# Refining a minibinder against a Bacteroides DUF3791 protein

The target is a DUF3791 domain-containing protein from Bacteroides.

Target sequence: MEELMKGMSLNAAKIELMVFVIDEFAKLHGLKYKQAYSYLDFHGGLAFLEKHYDVEHTLSFNEILSDVSQVCINRGGMIQ

Starting binder sequence: MSRYERVADRIARRIKDPEERRAVRELARVAIRRGEEIGFLEEVAEVFLALLERITGISVDRSELRAA

Structure prediction before any mutation:
């Protein structure tokens, strides 16, 4: 019973993490919000967060941003 | 209710689990209110709806967001 409730809130938790990462990435690199979203989506950063949510949400924001930035660079991104 | 809230609600109504539906509605209200408060409603709301579609897999008509 409680696991079903927690399982359904997982989608909300993933969205919340992605929103935070987009905002922090935009601030770090001087991007507009939508620019950060488009970059992170196109280069696989959001897919990475979705796939590895269980580990990533336990890390510091600096570690999360480092992981996401590296994933994007590995997929052809040019923002460091 | 803003056009972005209507679209978000259209997605939420298709969510079968009532707890997930409630959580999504709450996130939508927070995101849209935040966008209104900082003057970037369109950017914040569009991104939120894209994330919602990605995670839930639910797509709905968004034509009313073009202001036409």
């Amino acid at each position: 019973m409680e696991e079903l409730m927690k399982g359904m809130s997982l989608n909300a938790a993933k969205i919340e993490l992605m929103v935070f990462v987009i905002d922090e990435f935009a601030k770090l690199h001087g991007l507009k919000y939508k620019q950060a979203y488009s970059y992170l989506d196109f280069h696989g950063g959001l897919a990475f967060l979705e796939k590895h949510y269980d580990v990533e949400h336990t890390l510091s924001f600096n570690e999360i941003l480092s992981d996401v930035s590296q994933v994007c660079i590995n997929r052809g991104g040019m923002i460091q | 209710m803003s056009r972005y809230e209507r679209v978000a609600d259209r997605i939420a109504r298709r969510i079968k689990d009532p707890e997930e539906r409630r959580a999504v509605r709450e996130l939508a209200r927070v995101a849209i209110r935040r966008g209104e408060e900082i003057g970037f409603l369109e950017e914040v709301a569009e991104v939120f709806l894209a994330l919602l579609e990605r995670i839930t897999g639910i797509s709905v008509d968004r034509s009313e967001l073009r202001a036409a």

All structures and changes in binding below are computational predictions, unconfirmed by measurement.

## Trial 1: Ala23Val

Ala23, in the binder's second helix, only grazes target Ala12. The predicted consequence of Ala23Val is weakened binding, so the starting design remains the current lead.

Valine gains no firmer contact, while binder Glu20 and Arg54 lose their packing against target Asn11 and Leu46, respectively. A side chain that branches next to the backbone may unsettle this helix without reaching anything useful.

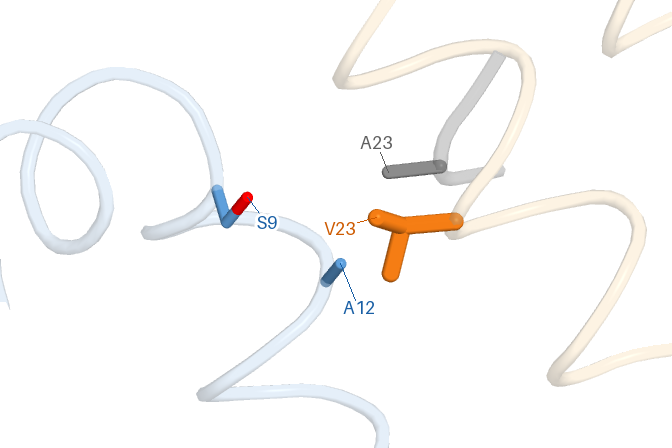
Ala23Val beside target Ser9 and Ala12, with the old side chain gray, the new one orange and target residues blue. Only one of the repeated predictions is pictured each time, with dashes for its possible hydrogen bonds; the text goes by what most predictions agree on, which may be fewer bonds.

## Trial 2: Leu27Val

One turn along, binder Leu27 rests against target Ala12 and Ile15. The Leu27Val variant shows a predicted loss of affinity and is set aside.

Valine keeps those partners and adds target Glu16, while binder Val30 reaches target Phe20. However, binder Leu51 parts from target Ile22 and Tyr37, and binder Glu20 loosens against target Asn11. The shorter side chain seems to redistribute packing, unfavorably in this setting.

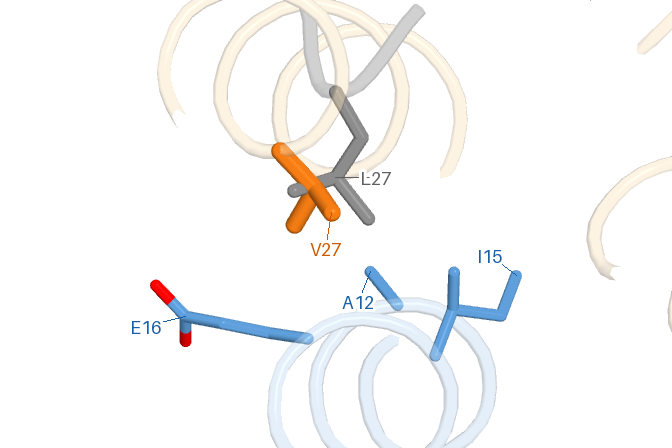
Leu27Val with target Ala12, Ile15 and Glu16.

## Trial 3: Glu19Arg, Glu20Ile and Ala50Leu

In the binder's second helix, Glu19 has no lasting target contact and Glu20 hydrogen-bonds to target Asn11. Ala50, in its third helix, touches target Tyr37. The binder bearing Glu19Arg, Glu20Ile and Ala50Leu is expected to stick less well than the current lead.

It cannot be placed reliably on the target, so contacts do not reveal which swap matters. All are dropped.

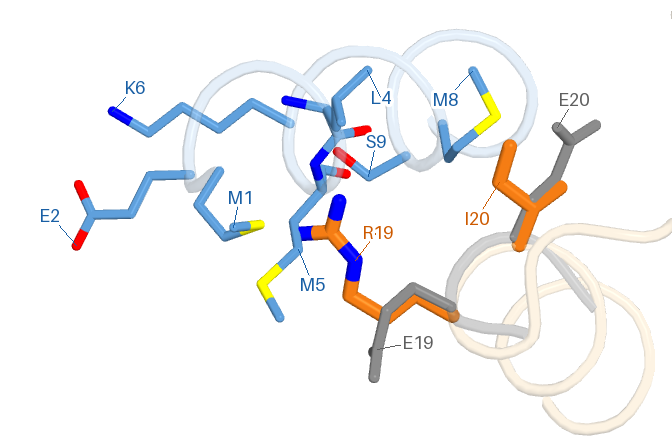
Glu20Ile and Glu19Arg overlaid on the earlier design's pose, near target residues including Met5, Met8 and Ser9.

## Trial 4: Glu46Gln and Ile55Asn

On the binder's third helix, Glu46 forms a salt bridge with target Lys34, and Ile55 nestles among target Asn11, Lys14, Ile15, Met18 and Glu50. The modelled consequence of Glu46Gln with Ile55Asn is greatly weakened binding.

No dependable pose emerges. Removing a charge pair and putting a polar amide against a partly hydrophobic patch are both plausible costs, but they cannot be separated here.

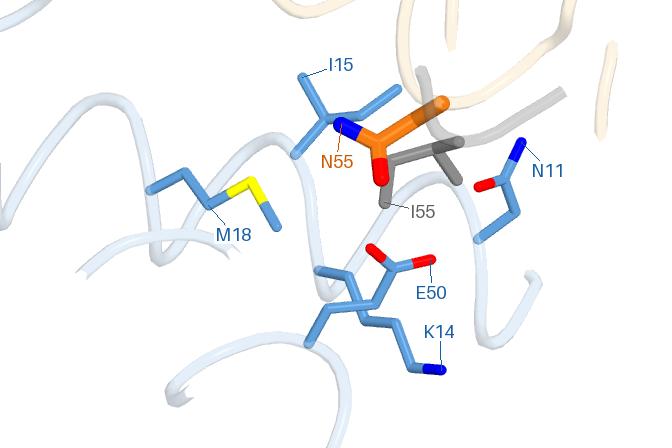
Ile55Asn among target Asn11, Lys14, Ile15, Met18 and Glu50.

## Trial 5: Ala23Glu, Ala50Ile and Ile55Val

Binder Ala23 brushes target Ala12, binder Ala50 meets target Tyr37, and binder Ile55 covers the patch around target Ile15 and Met18. The variant with Ala23Glu, Ala50Ile and Ile55Val shows a large predicted affinity gain and becomes the current lead.

Glu23 lies against target Met8 and Ala12 and hydrogen-bonds to the backbone and side chain of target Ser9. Ile50 stays on target Tyr37, and Val55 retains target Asn11, Ile15 and Met18. Binder Glu43 also gains a hydrogen bond to the backbone of target Lys34. Glutamate's reach may secure the target's loop, and isoleucine may cover the tyrosine ring better, but the gain belongs to the swaps as a set.

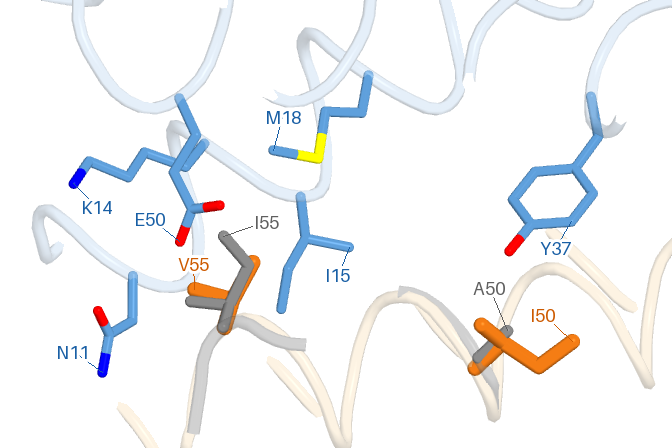
Ile55Val and Ala50Ile with target residues including Ile15, Met18 and Tyr37.

## Trial 6: Glu20Asp and Glu43Asp

Binder Glu20 touches target Ser9 and hydrogen-bonds to target Asn11, while Glu43, in the binder's third helix, bonds to the backbone of target Lys34. With Glu20Asp and Glu43Asp, the binder is predicted to hold far less well than the current lead.

Its placement is uncertain. Both swaps preserve charge, so the cost may lie in aspartate's shorter reach or its lower tendency to form helices.

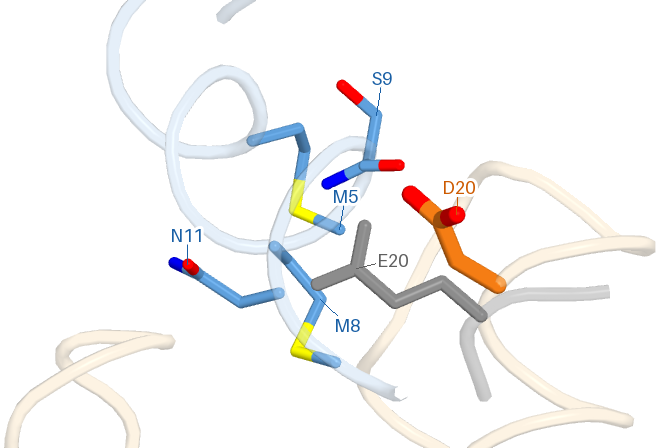
Glu20Asp near target Met5, Met8, Ser9 and Asn11.

## Trial 7: Glu20Asp, Glu23Ser and Glu43Asp

The same aspartate swaps are joined by Glu23Ser, which replaces the side chain contacting target Met8, Ser9 and Ala12. The computed consequence is much weaker binding than the current lead's.

Asp20 hydrogen-bonds to target Ser9 and Asn11. Ser23 keeps the bond to the backbone of target Ser9, but no longer bonds its side chain or reaches target Ala12. Asp43 touches target Lys34 without a hydrogen bond, and binder Val55 leaves target Met18. Shorter side chains probably fit less well overall, though no single swap can be blamed.

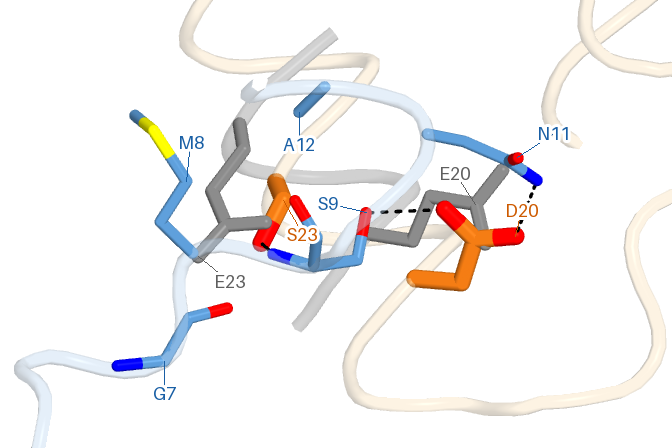
Glu23Ser and Glu20Asp with target Gly7, Met8, Ser9, Asn11 and Ala12.

## Trial 8: Ile58Val

Ile58 lies in a binder loop and makes no persistent contact with the target. The Ile58Val variant shows a large predicted affinity loss.

Valine makes none either, so contacts leave the result unexplained. The missing methyl group might help support the binder's own fold.

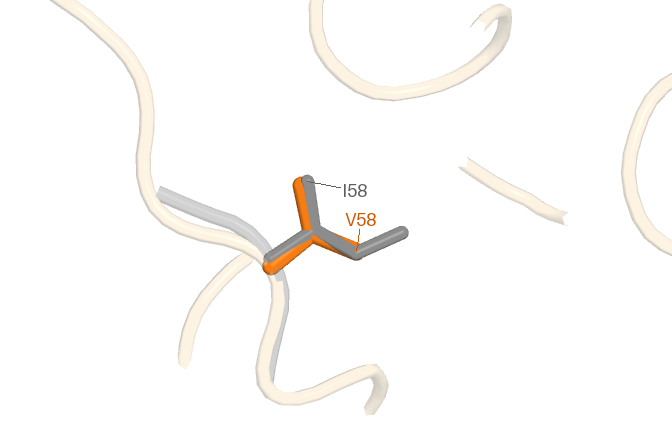
Ile58Val, with no target residue near enough to draw.

## Trial 9: Phe48Met

Phe48, in the binder's third helix, leans on target Ile15. The binder bearing Phe48Met is expected to stick far less well than the current lead.

Methionine still reaches target Ile15. The difference may be one of shape, since a flexible chain replaces a broad, rigid ring.

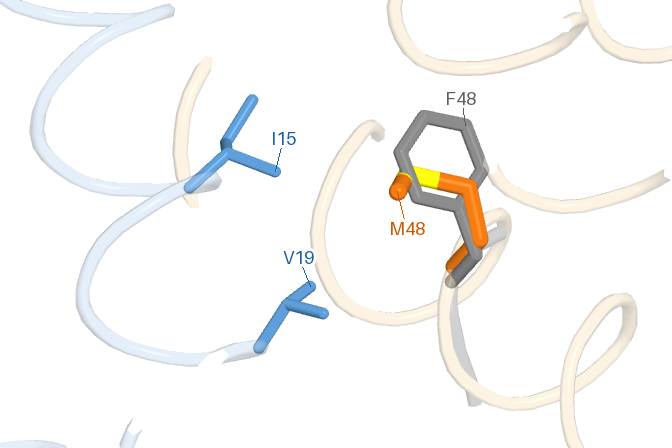
Phe48Met beside target Ile15 and Val19.

## Trial 10: Leu27Val

In the current lead, which carries the swaps of trial 5, Leu27 touches target Ala12, Ile15 and Glu16. The predicted consequence of Leu27Val here is sharply weakened binding.

Valine keeps these partners and adds target Met8. Binder Glu23 shifts its packing from target Ala12 to Ser9, binder Leu52 meets target Ile15, and binder Val55 loses target Met18. As in trial 2, the effect seems to depend on how the surrounding interface settles.

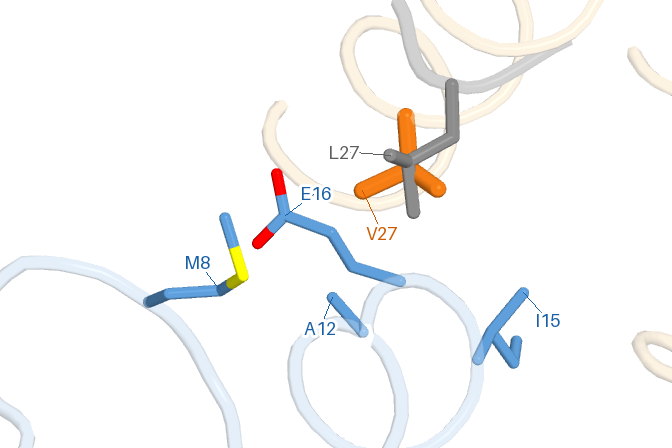
Leu27Val with target Met8, Ala12, Ile15 and Glu16.

## Trial 11: Leu52Phe

Leu52, in the binder's third helix, just skims target Ile15. For the Leu52Phe variant, predicted affinity falls steeply.

The ring's contact is equally faint. Binder Val30 gains target Ala12 and binder Glu43 gains target Tyr33, but binder Glu20 lets go of target Ser9 and Asn11. The extra bulk may nudge the helices without adding useful packing of its own.

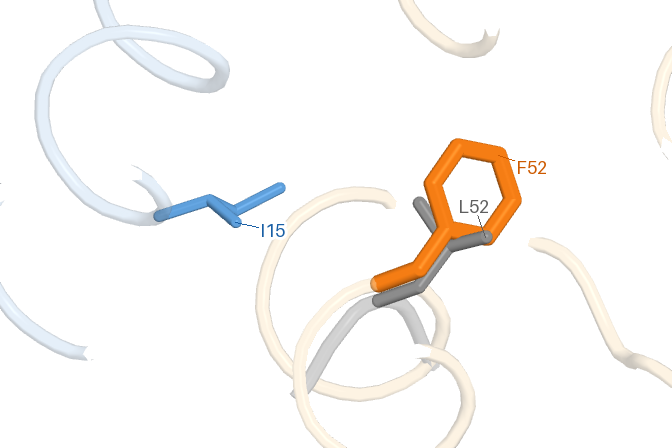
Leu52Phe beside target Ile15.

## Trial 12: Ile15Val

The binder's own Ile15 sits in a loop, without a stable target contact. The binder bearing Ile15Val is predicted to attach far more weakly than the current lead.

No reliable pose is available to explain this. As with binder Ile58, a role in internal packing is possible.

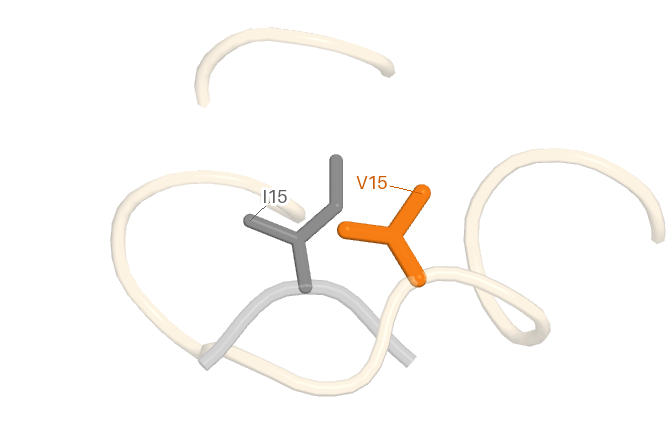
Binder Ile15Val overlaid on the earlier design's pose, with no target residue near enough to draw.

## Trial 13: Phe40Glu

Phe40, in the binder's third helix, has no consistent partner on the target. The modelled consequence of Phe40Glu is greatly strengthened binding, and this variant becomes the current lead.

Glu40 lies along target Lys32 and hydrogen-bonds to the backbone of target Tyr33, while binder Glu43 gives up its bond to the backbone of target Lys34. This lone swap accounts for the gain, probably because an acidic hydrogen-bond acceptor suits a lysine-flanked stretch of backbone better than a nonpolar ring does.

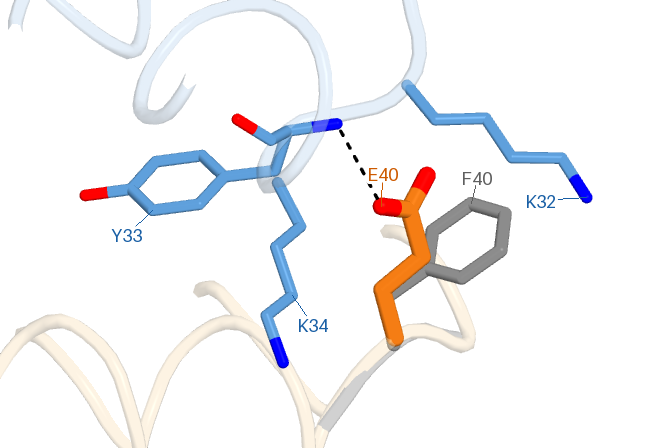
Phe40Glu with target Lys32, Tyr33 and Lys34.

## Trial 14: Phe48Trp and Ile50Met

Binder Phe48 and Ile50 sit against target Ile15 and Tyr37, respectively. The variant with Phe48Trp and Ile50Met shows a predicted affinity loss.

Both new residues keep those partners, and packing even expands elsewhere, including binder Leu51 against target Ile22. The contacts therefore do not explain the loss, although tryptophan's bulk or methionine's flexibility might.

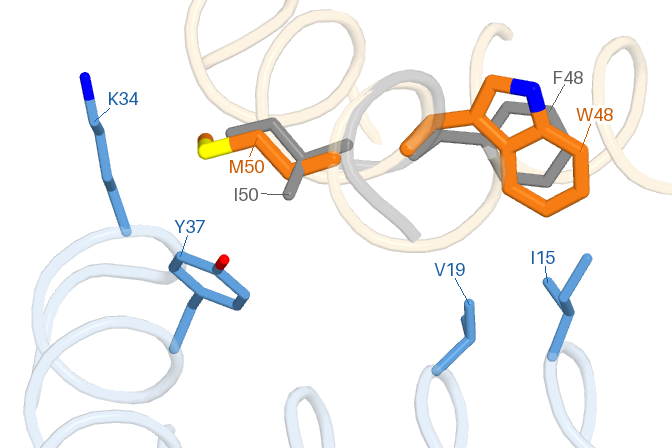
Phe48Trp and Ile50Met with target Ile15, Val19, Lys34 and Tyr37.

## Trial 15: Glu20Arg, Glu40Thr and Glu43Met

Binder Glu20 engages target Ser9 and Asn11, binder Glu40 engages target Lys32 and Tyr33, and binder Glu43 touches target Lys34. The binder bearing Glu20Arg, Glu40Thr and Glu43Met is expected to stick much less well than the current lead.

Its position on the target is unresolved. Stripping acidic groups from beside the target's lysines is a plausible cause, though the arginine may also contribute.

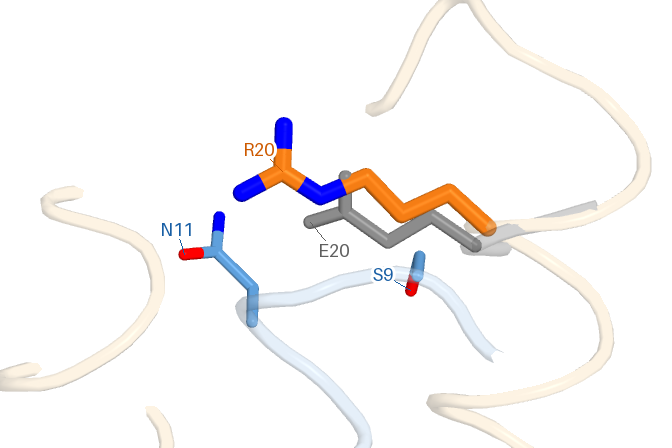
Glu20Arg overlaid on the earlier design's pose, beside target Ser9 and Asn11.

## Trial 16: Glu20Leu and Leu27Val

In the binder's second helix, Glu20 touches target Ser9 and hydrogen-bonds to target Asn11, while Leu27 meets target Ala12, Ile15 and Glu16. The predicted consequence of Glu20Leu with Leu27Val is strengthened binding, and both swaps enter the current lead.

Leu20 only brushes target Ser9 and Asn11, and Val27 contacts target Met8 and Glu16. Binder Glu23, Val30 and Ala31 gain packing against target Ser9, Phe20 and Val19, respectively. Since Leu27Val alone is unfavorable in earlier leads, context appears decisive. Leu20, or the Glu40 acquired since, may let the helix settle differently around the smaller side chain.

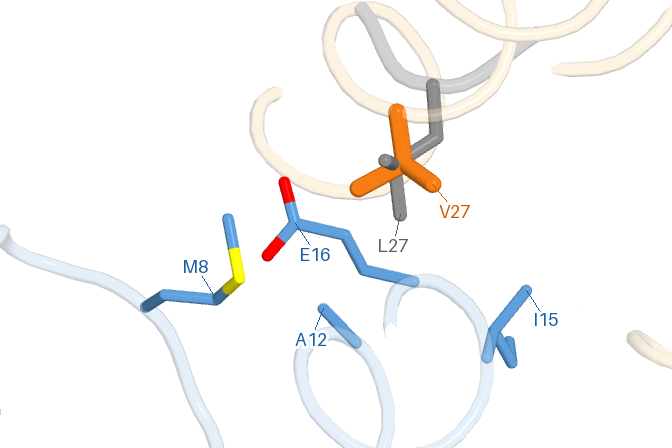
Leu27Val among target Met8, Ala12, Ile15 and Glu16.

## Trial 17: Glu23Asp, Leu51Tyr and Leu52Ile

Binder Glu23 holds target Met8, Ser9 and Ala12. In the binder's third helix, Leu51 fits against target Met18, Val19 and Tyr37, and Leu52 grazes target Ile15. The variant with Glu23Asp, Leu51Tyr and Leu52Ile shows a large computed affinity loss.

The binder adopts a different pose. Asp23 and Ile52 only skim target Leu10, while Tyr51 meets target Met8, Leu10 and Ile15 and hydrogen-bonds to the backbone of target Ser9. Tyrosine may be too large for leucine's site, or aspartate too short to hold the loop.

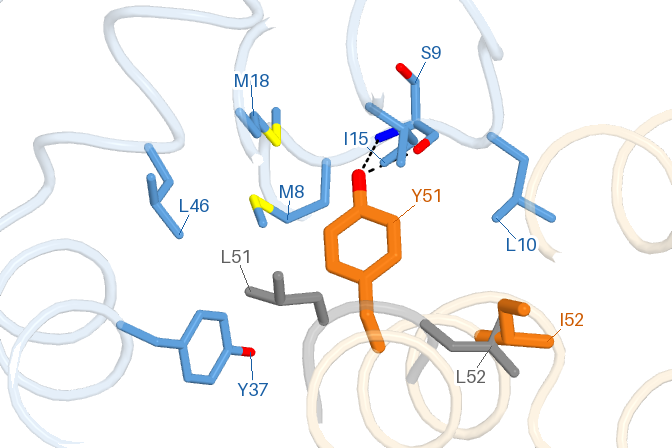
Leu51Tyr and Leu52Ile with target residues including Met8, Ser9, Leu10, Ile15, Met18 and Tyr37.

## Trial 18: Glu40Gln

Binder Glu40 rests on target Lys32 and bonds to the backbone of target Tyr33. The binder bearing Glu40Gln is predicted to stick about as well as the current lead, which is retained.

Neutral glutamine makes the same contacts. This suggests that reach and hydrogen bonding matter more here than negative charge.

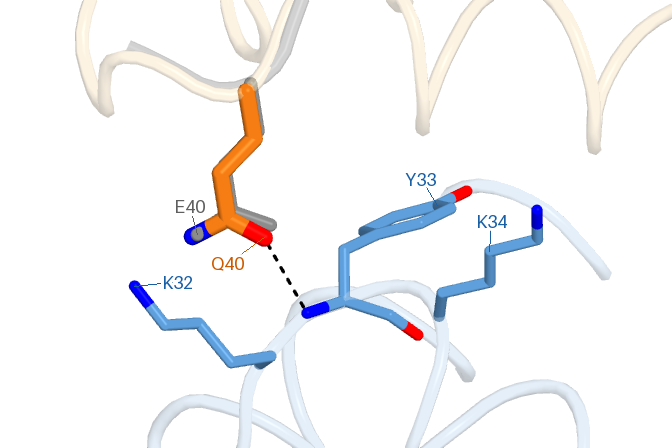
Glu40Gln with target Lys32, Tyr33 and Lys34.

## What this target wants from a binder

The best design by prediction comes from trial 16. It carries Glu20Leu, Ala23Glu, Leu27Val, Phe40Glu, Ala50Ile and Ile55Val, has a confidently modelled interface, and is expected to bind far better than the starting design.

Final binder sequence: MSRYERVADRIARRIKDPELRREVREVARVAIRRGEEIGELEEVAEVFLILLERVTGISVDRSELRAA

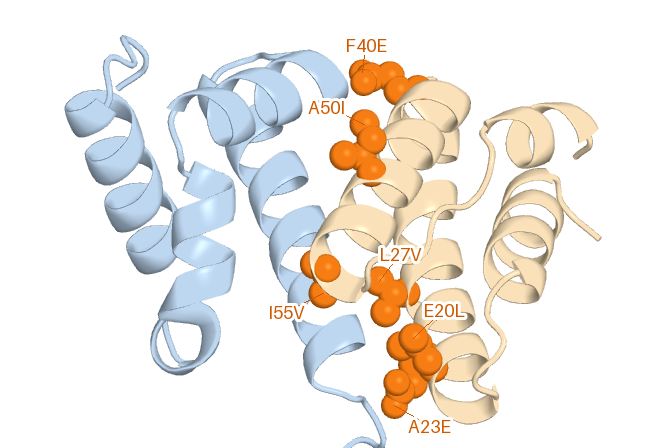
The final complex, with the target pale blue, the binder pale orange and side chains that differ from the start as orange spheres.

The predictions favor a hydrophobic face on the binder's third helix, where Val44, Val47, Phe48, Ile50, Leu51 and Val55 cover target Ile15, Met18, Val19, Tyr33 and Tyr37. Phenylalanine is preferred at position 48, and the best design has aliphatic side chains at 50, 51 and 55. On the binder's second helix, the small residues Val27, Val30 and Ala31 extend this surface, although Val27 is favored only in the design that also has Leu20 and Glu40.

Around this core, the predictions favor long polar side chains: glutamate at binder position 23 for target Ser9, and glutamate or glutamine at 40 for the backbone of target Tyr33. Modelled salt bridges join binder Arg34 to target Asp23, binder Glu46 to target Lys34, and binder Arg54 to target Asp41 and Glu50, though no trial isolates their value.

The predictions disfavor methionine at binder position 48, phenylalanine at 52, and trimming the binder's loop residues Ile15 and Ile58, even though neither has a lasting target contact. They also disfavor combinations that shorten the interface glutamates or put polar groups at binder positions 51 or 55.